A tryptophan, set among other aromatic side chains and bordered by lysines, marks this binding site on polyhydroxyalkanoic acid synthase from Myxococcia. Beyond it the surface continues over strand valines and a helical stretch rich in leucine, phenylalanine and methionine. The binder is a helical miniprotein of 88 residues.

The target sequence, which may be one domain of the protein: MQHIIKHDLSPELAKKAADKAAEHYVAKWEKYDAKMTWLSDTHAEVTFRVKGVSVAATIDMQPGEVVIDMQKVPLLLRPFKNMALDVVQRVMEKWIARAKDGELG

The starting binder: SSIPTVLRVVRQTIAMLRQLEVPQNVADLINELERFVNESAERAKRERLNPDEADDREPEIILIIMALLTAILSNYAAWLRKKTGIHN

Predicted starting complex, target first:
């Protein structure tokens, strides 16, 4: 199910923000075998393994927005999905702000 | 912060799940989820003195809860299918 994060960044800066956010969390969640793979210039797949369960999401870089799609979430977990997406929204907004401030190294 | 609300909802979900007859592997996962919820609640109290660290914990807590609930539901559904098929 998709979640859309609006931004006013250039495509280049938006991709840099997504890359840096992913790099941060891939490093931080090494114990969950976190991986990010760009399948094209605008499409990435992110995977984790937690307690023997594979969790996957896709990231799509579109003009003025980032589209995040969490894969294979059971319908019964829909209330938790919204809570998880709220957290993801706040994380991405932090990285977008850092990009605007020139803080992406 | 959304974490206390999330943990409260998960505790309610655990209470509901414990009313079900479940196989041992599902019971073990429910116990693990409850231990994680209790540990997360205690850590959140301490991390309110360190807000930056708490921000990095929120996505991790959500990830683990989602994974454990997914495992619980998947294993319970598989057990139900096997149990129902055996009786039919």
């Amino acid at each position: 199910m998709q979640h859309i994060i609006k931004h006013d960044l250039s495509p280049e800066l938006a991709k840099k923000a997504a890359d840096k956010a992913a790099e941060h969390y891939v490093a931080k969640w090494e114990k969950y075998d976190a991986k990010m793979t760009w399948l094209s210039d605008t499409h990435a797949e992110v995977t984790f393994r937690v307690k023997g369960v594979s969790v996957a999401a896709t990231i799509d870089m579109q003009p003025g927005e980032v589209v995040i799609d969490m894969q294979k979430v059971p319908l019964l977990l829909r209330p938790f999905k919204n809570m998880a997406l709220d957290v993801v929204q706040r994380v991405m907004e932090k990285w977008i702000a850092r990009a605007k401030d020139g803080e992406l190294g | 912060s959304s974490i206390p609300t999330v943990l409260r909802v998960v505790r309610q979900t655990i209470a509901m799940l414990r009313q079900l007859e479940v196989p041992q592997n599902v019971a073990d996962l429910i116990n693990e989820l409850e231990r994680f919820v209790n540990e997360s609640a205690e850590r959140a109290k301490r991390e309110r003195l360190n807000p930056d660290e708490a921000d990095d914990r929120e996505p991790e807590i959500i990830l683990i809860i989602m994974a454990l609930l997914t495992a619980i539901l998947s294993n319970y559904a598989a057990w139900l299918r096997k149990k129902t098929g055996i009786h039919n």

The binder's third helix supplies most of the interface, running from that tryptophan, W29, to the target's L76 and L77. Its first helix rests against target F80 and M83, and its second pairs with target K51 through E32. All structures and outcomes here are computed, not measured: each complex is predicted and then judged at its interface. Every variant is built on the working design, the best one up to that point, and compared with it.

Mutating A to T at position 15 and S to R at position 74 of the binder is expected to raise affinity for the target. Position 15, in the first helix, has no lasting contact in either form, while R74, in the third, only grazes target V53. Elsewhere, binder D55 gains a backbone hydrogen bond to target Y25 and binder M66 meets target V73. The contacts offer no clear cause, and neither mutation can be credited alone. Both are carried forward.

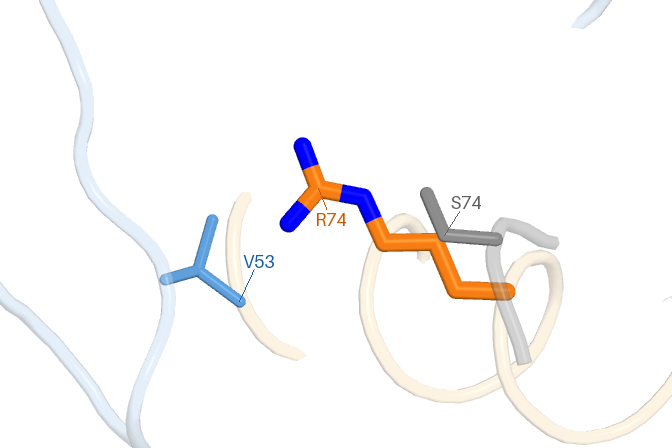
S to R at position 74 beside target V53, with the old side chain in gray, the new one in orange and the target in blue. Only one of the repeated predictions is pictured each time, with dashes for its possible hydrogen bonds; the text follows the consensus of the predictions, so the two can differ.

If A to I at position 67 goes ahead, the working design is predicted to remain the better binder. This third-helix alanine sits against target V50. Isoleucine reaches F48 and V55 as well, but binder L63 loses touch with target Y32 and V50. The branched side chain seems to win its contacts by crowding a neighbor, and alanine stays.

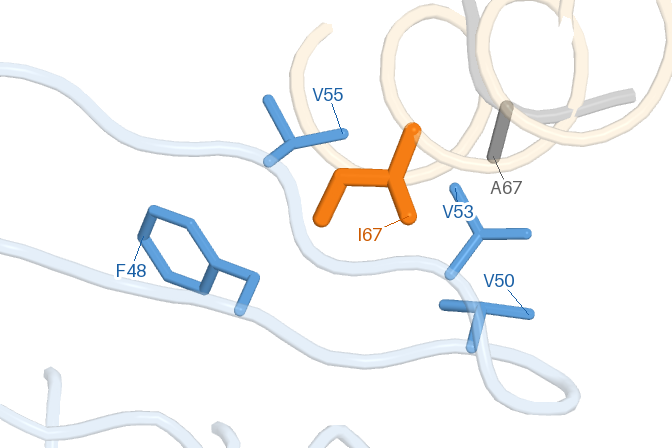
A to I at position 67, with target F48, V50, V53 and V55.

As a variant of the working design, L to F at position 73 is modelled as a weaker binder. Leucine, farther along the third helix, lies against both L76 and L77 of the target, whereas phenylalanine keeps only L77. A flat, rigid ring probably fits this aliphatic patch less well, so leucine is retained.

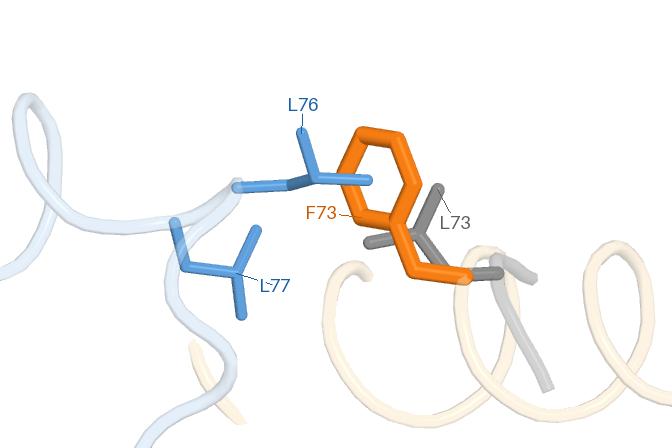
L to F at position 73, with target L76 and L77.

The variant with V to L at position 6 and L to F at position 69 is expected to show binding on par with the working design. In the first helix, L6 adds target F80 to the existing contact with M83. In the third, F69 adds target L76 to L77 and F80. Binder M66 meanwhile parts from F80, so the extra bulk may simply redistribute the packing. Neither mutation is kept.

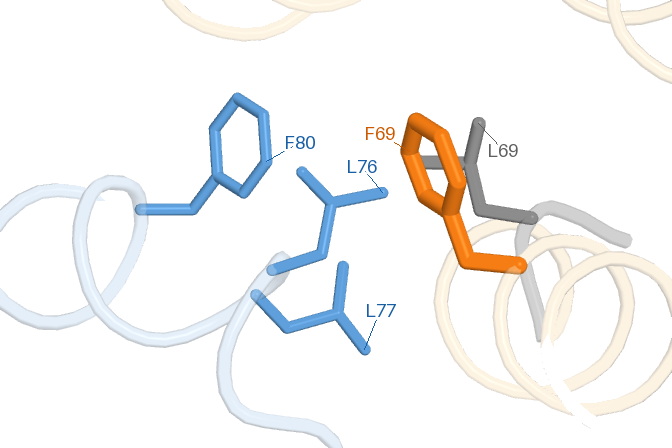
L to F at position 69, with target L76, L77 and F80.

Changing M to D at position 66 is expected to lower affinity sharply. Methionine projects from the third helix onto target V73 and F80. With aspartate, the complex cannot be modelled reliably, leaving no new contacts to interpret. A likely explanation is the cost of stripping water from a charged group to place it among nonpolar side chains. Methionine stays.

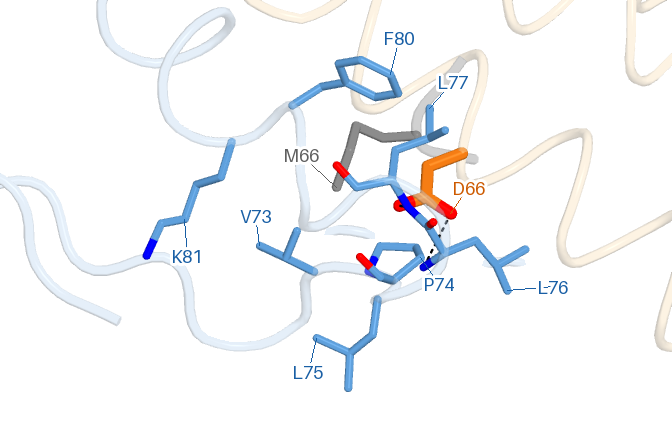
M to D at position 66, with target residues including V73, L77, F80 and K81.

If D to K at position 56 and I to Y at position 64 are made together, the working design is predicted to keep its lead. Both lie in the third helix. D56 hydrogen bonds to target H24 and Y25 and forms a salt bridge with K28, which the new lysine merely brushes. Y64 keeps the contact with target Y32 and adds V50, but salt bridges to target K51 and K94 disappear elsewhere. Reversing a charge beside a lysine is a plausible liability, though the tyrosine may contribute too. The pair is set aside.

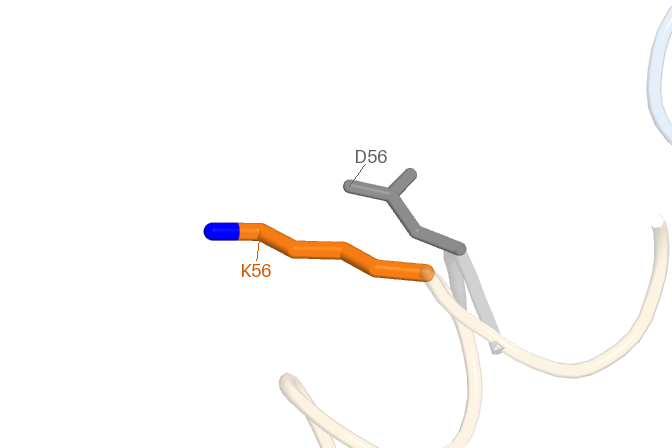
D to K at position 56, with the old binder laid onto the new pose and no target residue near enough to draw.

With R to K at position 46, the binder is computed to be as effective as the working design. Neither side chain at this second-helix position makes sustained contact with the target, and the positive charge is conserved, so the interface has little apparent reason to respond. Arginine remains.

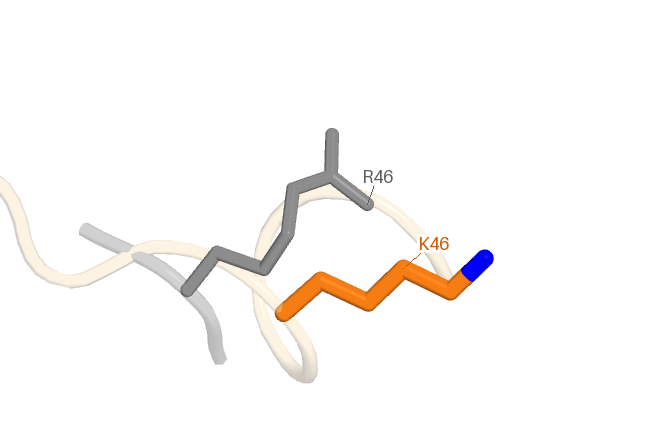
R to K at position 46, with no target residue near enough to draw.

The variant with E to M at position 60 is predicted to show weaker binding than the working design. This third-helix glutamate lies against target W29 and Y32 while forming a hydrogen bond to Y32 and a salt bridge with K31. Methionine settles among target Y25, W29 and F48 instead. Its aromatic neighbors apparently do not repay the lost polar interactions, and the mutation is dropped.

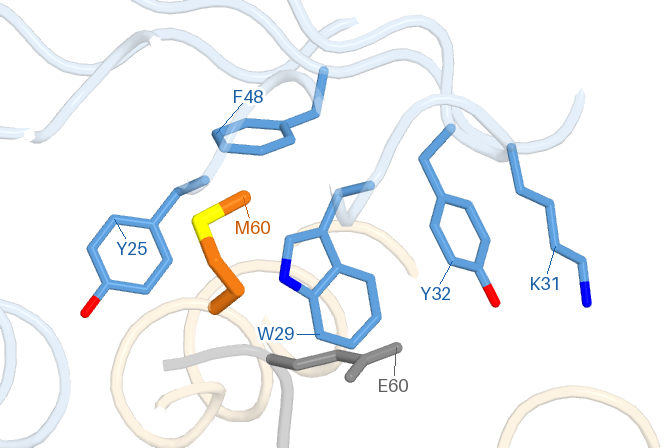
E to M at position 60, with target Y25, W29, K31, Y32 and F48.

Mutating E to Y at position 60 is expected to lower affinity greatly. Tyrosine meets target Y25, K28 and W29, but reproduces neither of glutamate's polar links to K31 and Y32. Binder P59 also comes away from W29, and binder R57 ends up near the like charge of target K28. The large ring may disturb the seating of the helix as well as removing a charge pair. Glutamate stays.

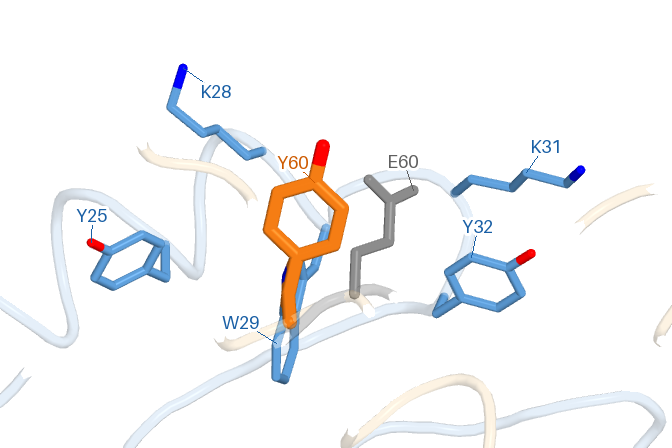
E to Y at position 60, with target Y25, K28, W29, K31 and Y32.

If E to L at position 60 goes ahead, the working design is predicted to be the better binder, and so it stands. Leucine touches target Y25 and W29 but cannot pair with K31 or hydrogen bond to Y32. Together with methionine and tyrosine, it suggests that this position needs its carboxylate despite the aromatic surroundings.

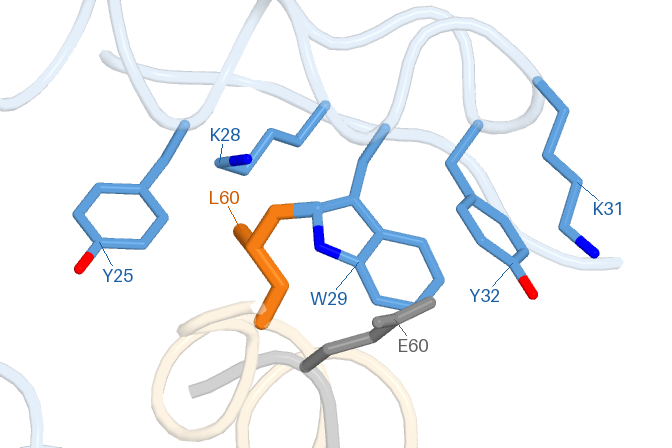
E to L at position 60, with target Y25, K28, W29, K31 and Y32.

As a variant of the working design, V to A at position 10 is modelled as a much stronger binder. Both side chains touch target F80 from the first helix, so the local contact does not explain the gain. Farther off, binder D55 acquires a salt bridge with target R90 and a contact with V91, and binder E58 meets target V87, while some other contacts lapse. The smaller residue may let the helices settle more favorably on the target. Alanine joins the working design.

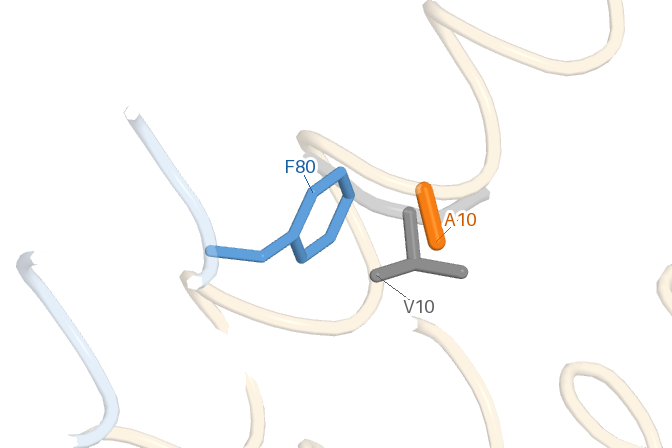
V to A at position 10, with target F80.

The variant with A to E at position 67 is predicted to show far weaker binding than the working design. Alanine now nestles against target V50 and V53. Glutamate keeps only V50, and binder M66 and T70 lose their respective contacts with target M70 and V53. As with isoleucine, size is a likely problem, here compounded by a charge facing valines. Alanine is retained.

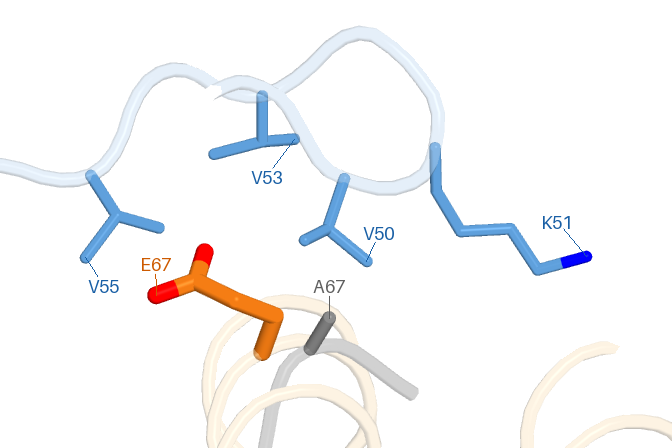
A to E at position 67, with target V50, K51, V53 and V55.

Changing I to L at position 64 is expected to leave affinity intact. In the current working design, isoleucine only skims target Y32 and V50, and leucine rests more fully on V50. The two isomers seem interchangeable at this lightly engaged position, and the mutation is not adopted.

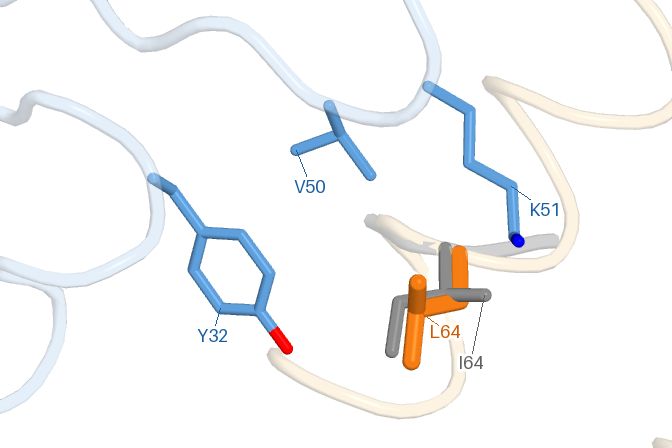
I to L at position 64, with target Y32, V50 and K51.

If P to F at position 59 goes ahead, the working design is predicted to be outperformed. Proline, early in the third helix, touches target Y25, W29 and V87. Phenylalanine keeps these partners and extends to F48, A84 and V88. The ring appears to fill a hydrophobic pocket that proline only partly occupies, outweighing losses that include binder D55's backbone hydrogen bond to Y25 and binder L63's contact with W29. Phenylalanine is carried forward.

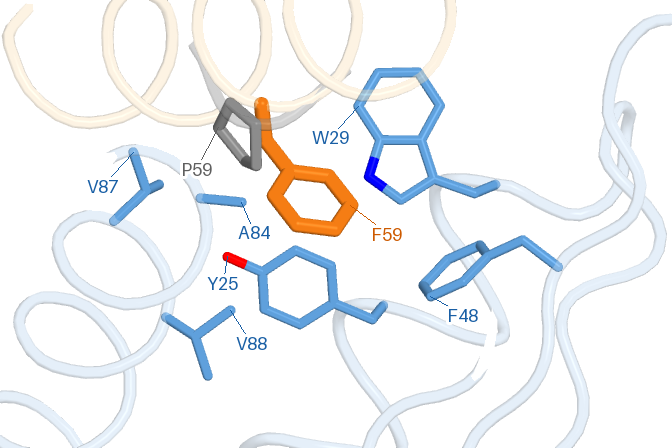
P to F at position 59, with target Y25, W29, F48, A84, V87 and V88.

With E to K at position 60 and L to F at position 68, the binder is computed to be weaker than the working design. K60 still lies against target W29 and Y32, but puts a positive charge near K31 where a salt bridge had been. Position 68, also in the third helix, touches target K51 in either form, although binder E32 loses its salt bridge to that lysine. Loss of the carboxylate fits the other results at position 60, but the share due to F68 is unknown. Neither is kept.

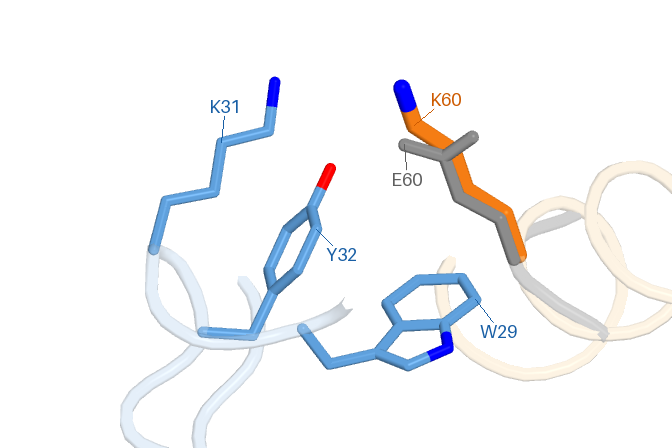
E to K at position 60, with target W29, K31 and Y32.

The variant with D to A at position 52 and A to L at position 71 is predicted to bind about as well as the working design. Near the start of the third helix, alanine gives up a salt bridge with target K94. Farther along, leucine reaches target V53 from a previously unengaged position. The effects may cancel, or both may be small, and the working design is unchanged.

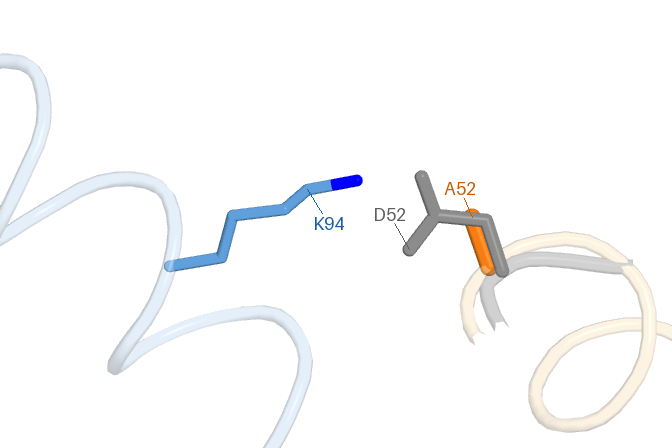
D to A at position 52, with target K94.

Mutating V to I at position 9 is expected to preserve affinity. Either residue lies against target F80 and M83 from the first helix, so the added carbon finds no new partner. Binder F59 loses contact with target V87 at no evident cost. Valine stays.

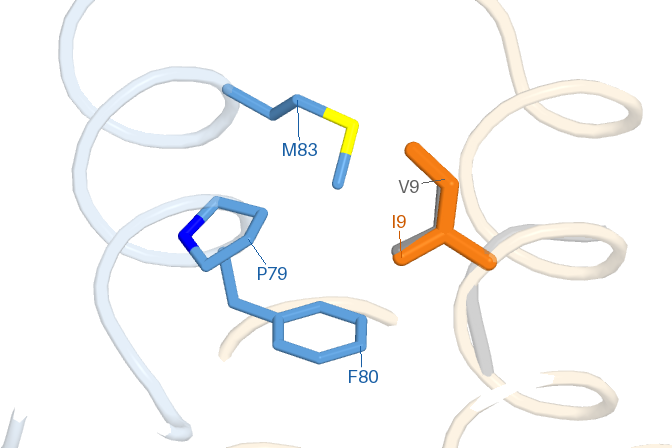
V to I at position 9, with target P79, F80 and M83.

If M to I at position 66 goes ahead, the working design is predicted to be matched. Methionine now touches target M70, L77, F80 and K81, and isoleucine retains all but K81. Set beside the aspartate result, this suggests that nonpolar character matters more here than exact shape. Methionine is kept.

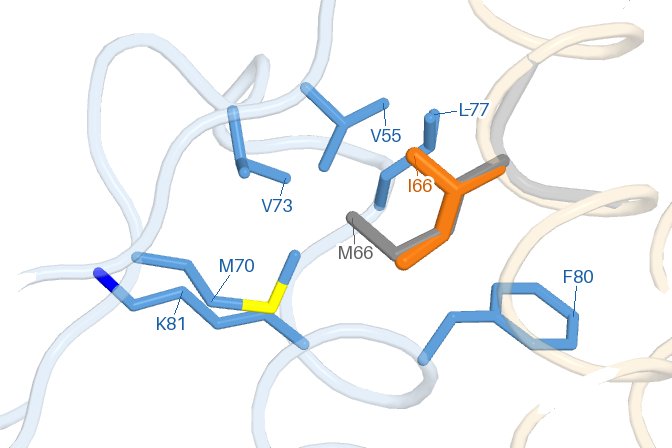
M to I at position 66, with target V55, M70, V73, L77, F80 and K81.

The best design overall combines V to A at position 10, A to T at position 15, P to F at position 59 and S to R at position 74. It is predicted to bind far better than the starting design, and its interface is modelled with confidence.

Its sequence: SSIPTVLRVARQTITMLRQLEVPQNVADLINELERFVNESAERAKRERLNPDEADDREFEIILIIMALLTAILRNYAAWLRKKTGIHN

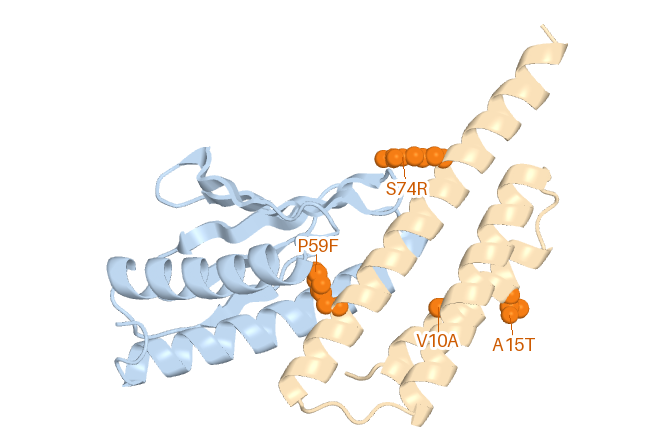
The whole final complex, with the target in pale blue, the binder in pale orange and the side chains that differ from the start as orange spheres.

For this target, the predictions favor a helix with a hydrophobic face whose side chains are sized to their sites. Binder position 59 benefits from phenylalanine reaching among target Y25, W29 and F48. Position 66 needs a nonpolar residue such as methionine or isoleucine, and position 73 prefers leucine to phenylalanine, with binder I62, L63 and L69 completing the face. Small residues matter as well: alanine is favored at position 67, against the target's strand valines, and at position 10, against its F80.

Around this core, the predictions favor acidic side chains facing the target's basic rim. The clearest case is binder E60, which engages target K31 and Y32, while binder E32, D52, D55 and E58 supply further salt bridges whose separate worth is untested. The changes to avoid are a carboxylate at position 66 or 67, added bulk at 10 or 67, replacement of the glutamate at 60 and, less certainly, a positive charge at 56. Larger hydrophobic residues at positions 6, 9 and 69 bring no predicted gain in the forms tried, so extra contact alone is a poor guide to what this surface prefers.